Client: My target is the RQC P-site tRNA stabilizing factor from Bacillota: MRLDKYLKVSRLIKRRTVARQACDGGRIVVNGKLAKASTKVSIDDIIEINFGNKSVKVQVLKIKDTSKKDEAEELFKYL

The starting nanobody is: QVQLQESGGGLVQAGGSLRLSCAASGNTISGWPMGWYRQAPGKEREFVAAIYIDGDTDYADSVKGRFTISRDNAKNTVYLQMNSLKPEDTAVYYCASGNGQYWGQGTQVTVSS

A model of the two together, with the target as the first chain:
Amino acid sequence: MRLDKYLKVSRLIKRRTVARQACDGGRIVVNGKLAKASTKVSIDDIIEINFGNKSVKVQVLKIKDTSKKDEAEELFKYL
Amino acid sequence: QVQLQESGGGLVQAGGSLRLSCAASGNTISGWPMGWYRQAPGKEREFVAAIYIDGDTDYADSVKGRFTISRDNAKNTVYLQMNSLKPEDTAVYYCASGNGQYWGQGTQVTVSS
Repeated sequence: MRLDKYLKVSRLIKRRTVARQACDGGRIVVNGKLAKASTKVSIDDIIEINFGNKSVKVQVLKIKDTSKKDEAEELFKYL
Repeated sequence: QVQLQESGGGLVQAGGSLRLSCAASGNTISGWPMGWYRQAPGKEREFVAAIYIDGDTDYADSVKGRFTISRDNAKNTVYLQMNSLKPEDTAVYYCASGNGQYWGQGTQVTVSS
């Protein structure tokens, strides 16, 4: 799954266009490396998201194409 | 570990206002998608509002225009401003992380007619 889609589906970011812009703007790090919107997400990947002084760090638990809020709780855990 | 603690609930007359607070401890939640949910007696827990890392928000149709979610990262706290309250807003209100990993204990809001 593309990183920009995963960020939207997991509800880490509301809109896919914002997720893509965050990747293109150098705000997303995957496993210590700057990621692109097209970066493929794997189980156990460590994703760090940075917006100025705000940040969140998560570990990927599942990769699932869903829009349901209840299913988003299965996709990652906060670090 | 993160602990979430809601406060600010109480009894209020219809048309009144309340502000709920959700203080986080154990880690910063500044970049976390955060939300408010509510559960009335005999009903399922329902979505109320969410706030995302970029400041974007989401609201249930039943509260849109009346409720405002916000956050203060310096205080590691999320707020729900509730205006024009109605008896149907009566519920226990919960703060939660966007993925449902962490939930507060809940705060009771009772709106009298």

What does the site look like?

Consultant: The structures and binding outcomes here are all computed rather than measured. Numbering runs sequentially along each chain, without an antibody scheme.

The target offers a basic loop from R11 to R15, hydrophobic strand residues such as F51 and V56, and a stretch leading from acidic E73 and E74 to F76, K77 and Y78. The binder's CDR2 meets the basic loop and F51, CDR1 rests against L12, V56 and Y78, and CDR3 gathers around Y78.

Client: What does P33→V + T57→Y do in the first round?

Consultant: The predicted effect is strongly positive, and this becomes the parent sequence. In CDR1, P33 lies against target L12 and Y78. Valine keeps the L12 contact and makes a backbone hydrogen bond to Y78, plausibly using the amide hydrogen that proline lacks. In CDR2, position 57 bonds to target K14 through its backbone before and after. Other contacts shift too, and neither mutation can take sole credit.

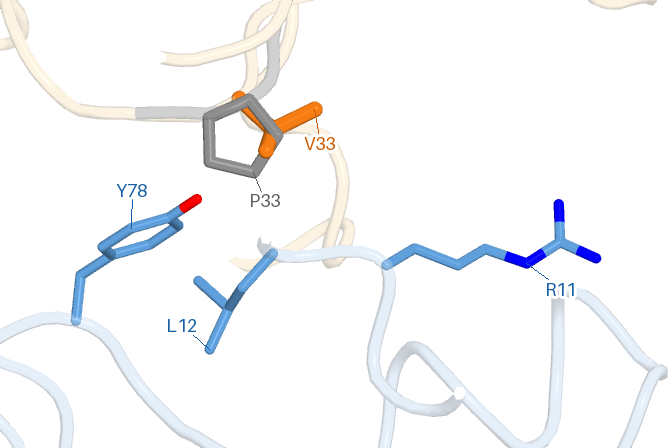
P33→V with target R11, L12 and Y78, showing the old side chain in gray, the new one in orange and target residues in blue. Each close-up shows one of several predicted models, with close polar atoms joined by dashes; the text counts only contacts that most of the models share.

Client: What about G98→R in CDR3?

Consultant: Its predicted effect is positive, so R98 joins the parent sequence. Glycine only grazes target E73, whereas arginine lies against target R11. That brings two positive charges together, and several contacts elsewhere disappear while binder Q101 gains one with target E74. The contacts do not clearly explain the gain.

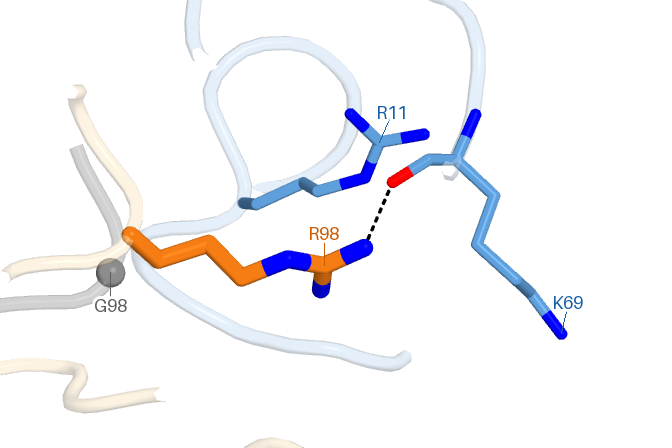
G98→R with target R11 and K69.

Client: And G100→E, in the same loop?

Consultant: The prediction is negative, and the parent sequence stays. Glycine brushes target E74, glutamate scarcely reaches target A72, and binder Q101 loses its E74 contact. An added negative charge may be unwelcome near the target's acidic E73 and E74.

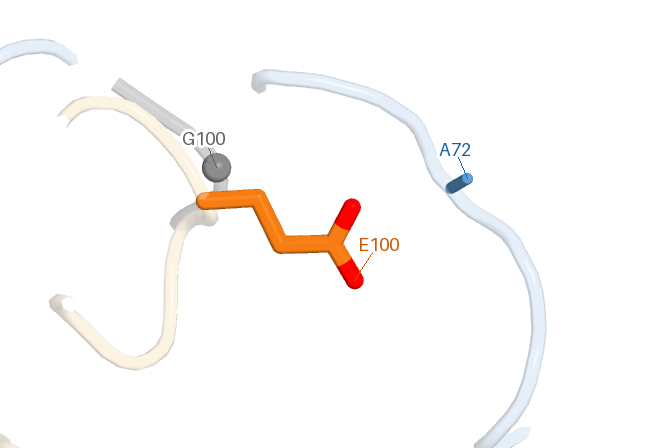
G100→E beside target A72.

Client: How does I53→S + Y57→W fare?

Consultant: It has a large negative predicted effect and is dropped. In CDR2, I53 sits against target F51 and K54 and makes a backbone hydrogen bond to K54. Serine retains only the F51 contact, while W57 preserves the backbone bond to target K14. Losing hydrophobic bulk at 53 is a likely cause, although the tryptophan could contribute.

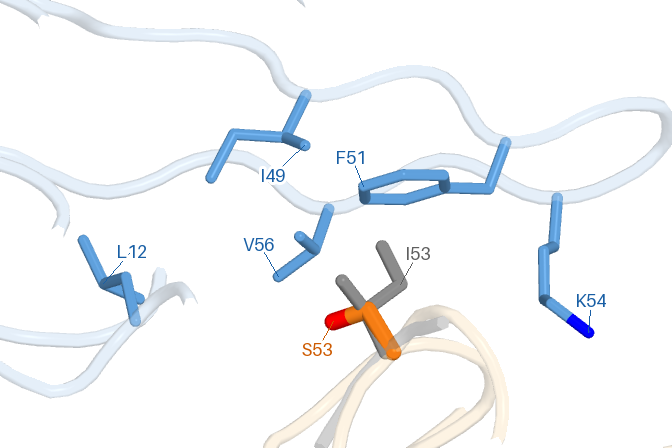
I53→S with target L12, I49, F51, K54 and V56.

Client: What happens with D56→T + S97→E?

Consultant: The predicted effect is strongly negative, so neither is kept. Binder D56 forms salt bridges with target K14 and R15, while threonine hardly reaches K14. In CDR3, E97 turns a marginal contact with target Y78 into packing and a hydrogen bond, but binder N99 loses its own Y78 contact. The missing salt bridges may outweigh anything glutamate adds.

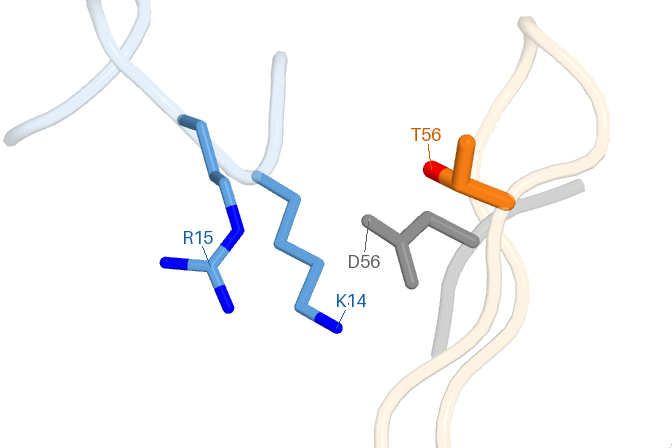
D56→T beside target K14 and R15.

Client: What does Y52→Q do by itself?

Consultant: This round comes out strongly negative in the prediction, and Y52 stays. The CDR2 tyrosine rests against target I13 and K14. With glutamine, the binder cannot be placed reliably, so there are no new contacts to interpret. I infer that the broad ring supplies packing that a flexible polar side chain cannot.

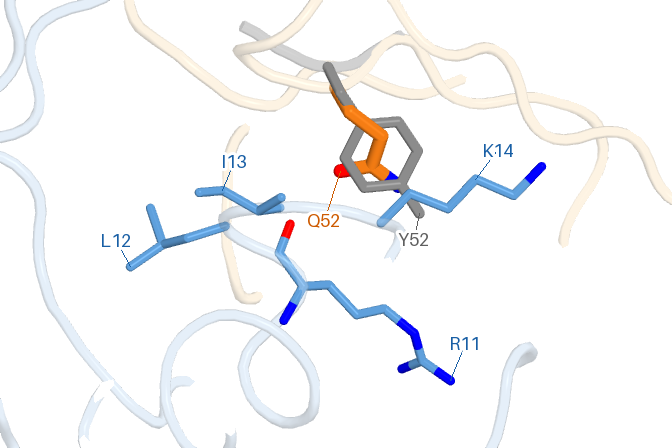
Y52→Q laid onto the parent sequence's pose, with target R11, L12, I13 and K14.

Client: And Y52→I + G100→L?

Consultant: The predicted effect is again strongly negative, and both are discarded. In the parent sequence, Y52 meets target I13 and K14, and G100 skims target E74. The variant has no dependable binding geometry. Hydrophobicity alone may be insufficient at 52, but the accompanying leucine prevents a firm conclusion.

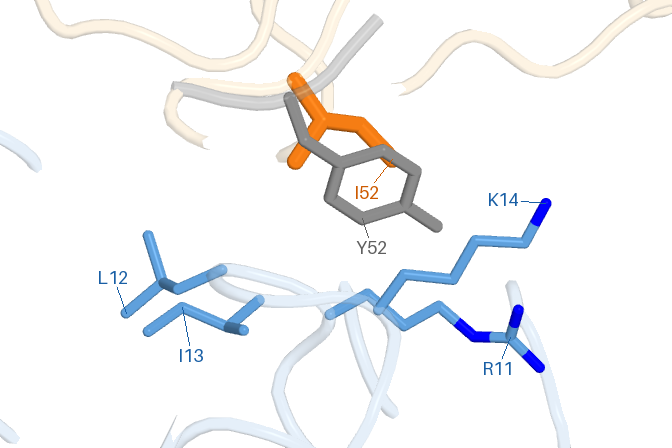
Y52→I with target R11, L12, I13 and K14.

Client: How about Y59→F?

Consultant: The predicted effect is essentially neutral, and the parent sequence is unchanged. Neither residue at this CDR2 position holds a consistent contact with the target, which probably explains why removing the hydroxyl matters little. Binder Q101 gains packing against target Y78 without an evident benefit.

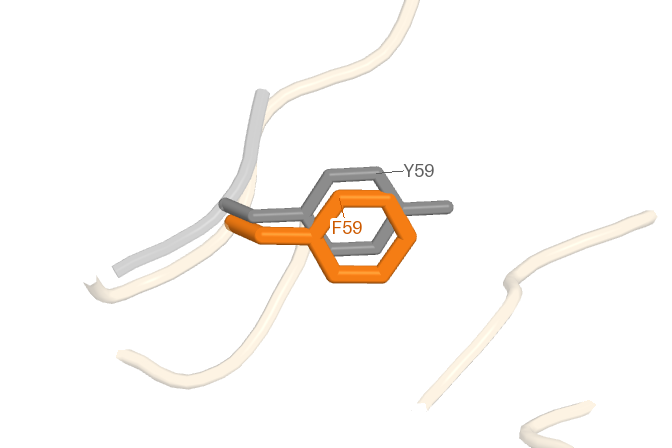
Y59→F, with no target residue near enough to be drawn.

Client: What comes of D56→Q + N99→M?

Consultant: A large negative effect is predicted, so the pair is set aside. Glutamine removes the charge that binder D56 presents to target K14 and R15. Methionine removes the CDR3 amide through which N99 bonds to the backbone of target F76 while nestling against F76 and Y78. Either loss could matter, and the variant's placement is too uncertain to say more.

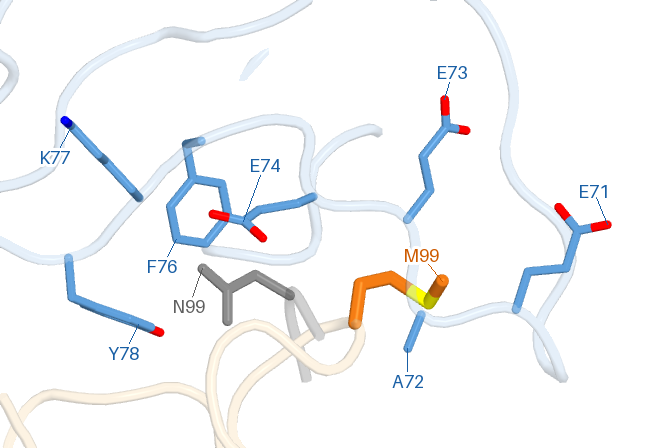
N99→M laid onto the parent sequence's pose, with target residues including E73, E74, F76, K77 and Y78.

Client: What about Y57→T + Q101→L?

Consultant: This pair is negative in the prediction and is not carried forward. Restoring threonine at 57 preserves the backbone bond to target K14. In CDR3, leucine still touches target E74 and K77, but loses Q101's hydrogen bond to the backbone of target Y78. That bond is the visible loss, though a contribution from the reversion remains possible.

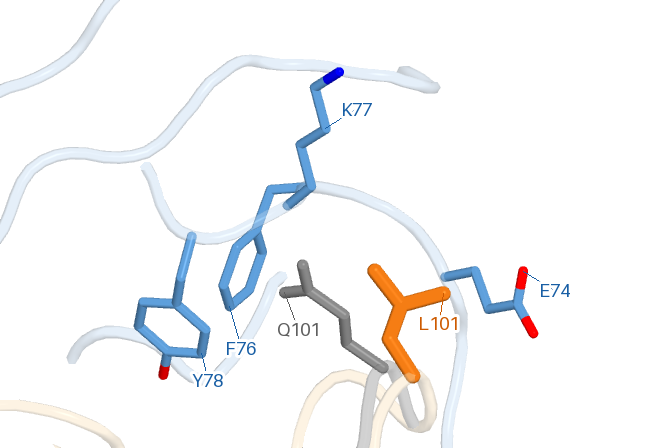
Q101→L with target E74, F76, K77 and Y78.

Client: How does V33→P + Y52→F turn out?

Consultant: Its predicted effect is strongly negative, leaving the parent sequence in place. Proline touches target R11 and L12 but gives up valine's backbone bond to target Y78. Phenylalanine keeps tyrosine's contacts with target I13 and K14 and adds R11. The result fits a useful backbone bond at 33, but the missing hydroxyl at 52 could also matter.

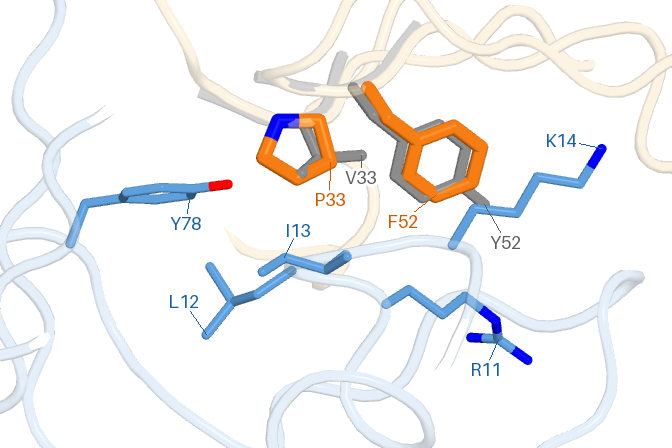
V33→P + Y52→F with target R11, L12, I13, K14 and Y78.

Client: And R98→D + N99→V?

Consultant: The prediction is strongly negative, so neither is adopted. Aspartate might seem a better partner for target R11 than arginine, but it is much shorter, and valine cannot reproduce N99's side-chain bond to the backbone of target F76. No trustworthy pose emerges, and this round cannot judge the charge reversal separately.

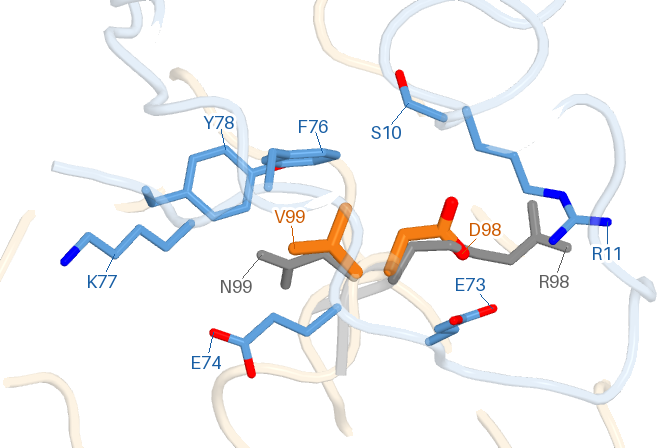
R98→D + N99→V laid onto the parent sequence's pose, with target residues including R11, E73, F76 and Y78.

Client: What does G100→S do?

Consultant: It is about neutral in the prediction, and glycine stays. Serine replaces a glancing contact with target E74 with a hydrogen bond to target E73. Neighbouring contacts are both gained and lost, so the changes may cancel. Binder R98 leaves target R11 at no net cost, which cautions against crediting that contact for arginine's benefit.

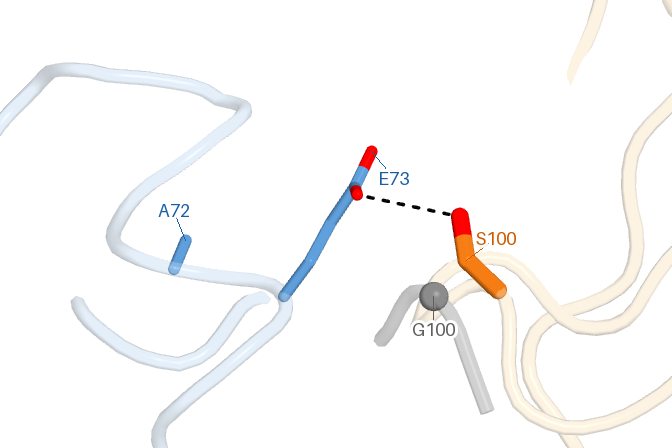
G100→S beside target A72 and E73.

Client: What is the result of D58→A + R98→N?

Consultant: The predicted effect is large and negative, and the parent sequence stands. In CDR2, D58 lies against target K14 and forms a salt bridge with target K69. Alanine cannot supply that charge, while asparagine replaces the arginine that helps in the second round. Without a reliable model of the new complex, both remain plausible causes.

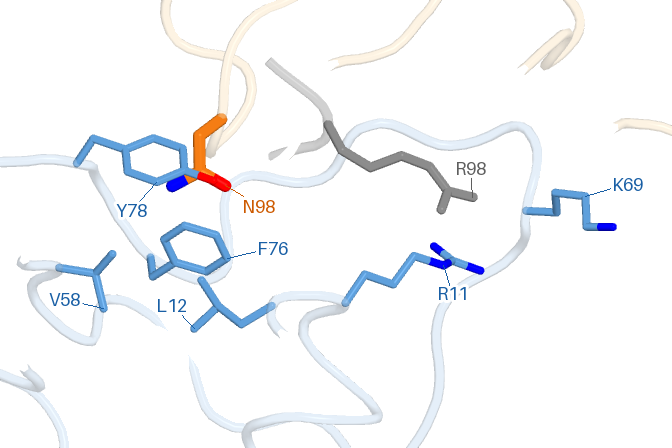
R98→N laid onto the parent sequence's pose, with target residues including R11, L12, K69, F76 and Y78.

Client: How about D56→N + N99→D?

Consultant: A negative effect is predicted, and the pair is dropped. N56 still touches target K14 but loses the salt bridges to K14 and R15. D99 lies against target F76, K77 and Y78, with its hydrogen bond moving from the backbone of F76 to that of Y78. Preserving side-chain shapes may explain why this costs less than D56→Q + N99→M.

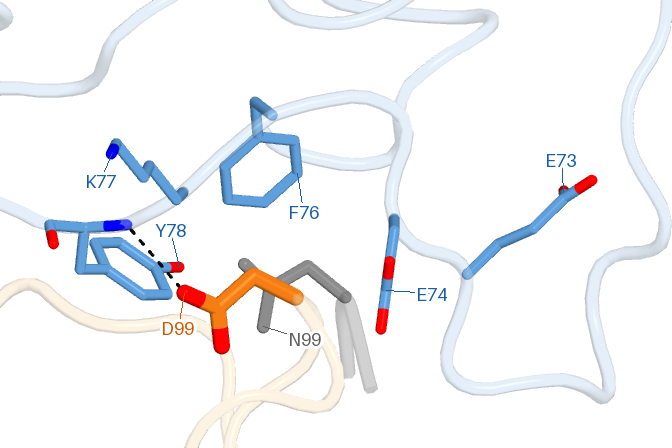
N99→D with target E73, E74, F76, K77 and Y78.

Client: And Y52→F + S97→D?

Consultant: Together they have a strongly negative predicted effect, so neither stays. F52 retains the contacts with target I13 and K14 and adds R11. D97 presses against target Y78, which serine only skims, while binder N99 loses its Y78 packing and binder D58 its K14 packing. Both rounds containing F52 fare badly, as do both with an acid at 97, but neither change appears alone.

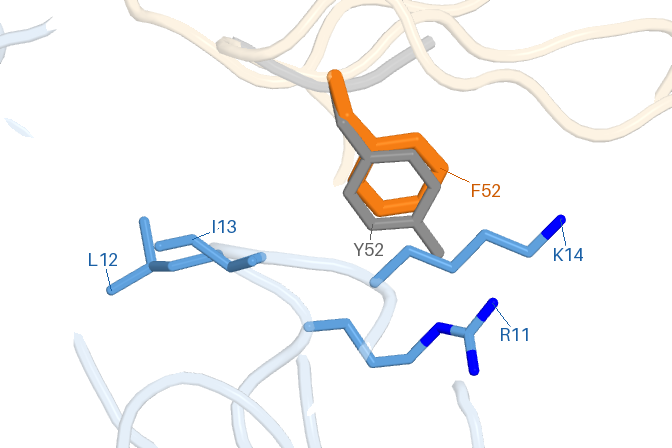
Y52→F with target R11, L12, I13 and K14.

Client: What happens with V33→L?

Consultant: The predicted effect is negative, and valine is retained. Leucine keeps the backbone bond to target Y78 but lies against target R11 instead of L12, and binder R98 loses its R11 contact. The backbone bond is therefore probably only part of the story, with compact valine fitting better against L12.

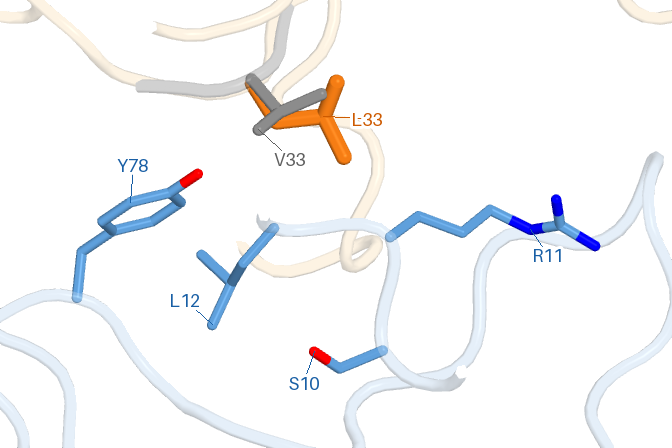
V33→L with target S10, R11, L12 and Y78.

Client: Which design comes out best overall?

Consultant: The one carrying P33→V + T57→Y + G98→R. Its predicted effect relative to the start is strongly positive, and its interface is modelled with confidence.

Its sequence is: QVQLQESGGGLVQAGGSLRLSCAASGNTISGWVMGWYRQAPGKEREFVAAIYIDGDYDYADSVKGRFTISRDNAKNTVYLQMNSLKPEDTAVYYCASRNGQYWGQGTQVTVSS

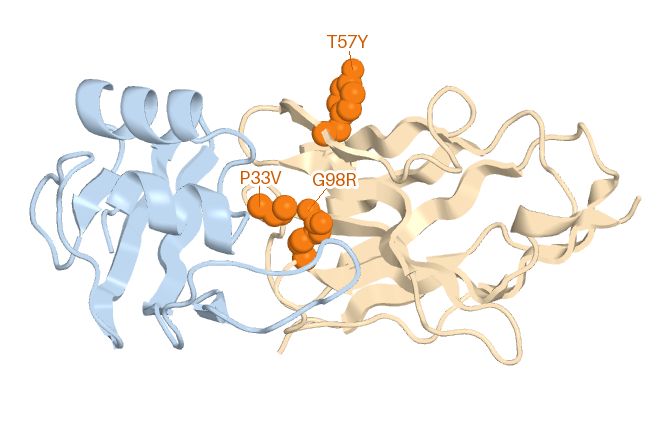
The whole final complex, with the target in pale blue, the binder in pale orange and the side chains from P33→V + T57→Y + G98→R as orange spheres.

Client: So what does this target want from a binder?

Consultant: In CDR2, the predictions favor packing combined with acidic partners for the target's positive charges. That means binder Y52 against target I13 and K14, hydrophobic I53 against target F51 and K54, D56 paired with target K14 and R15, and D58 paired with target K69. Of these, only position 52 is tested alone. Binder Y57 bonds through its backbone, so its side-chain preference is unsettled.

In CDR1, they favor compact V33, which touches target L12 and leaves its backbone free to bond to target Y78. Binder W32 covers target V56 and Y78 but is never varied. In CDR3, they favor arginine at 98, for unclear reasons, a small uncharged residue at 100, and the amides N99 and Q101 for bonding to the target backbone at F76 and Y78.

Single mutations argue against leucine at binder position 33, glutamine at 52 and glutamate at 100. With less certainty about the cause, paired mutations argue against proline at 33, isoleucine or phenylalanine at 52, serine at 53, neutralizing 56 or 58, acids at 97, and hydrophobic replacements at 99 or 101.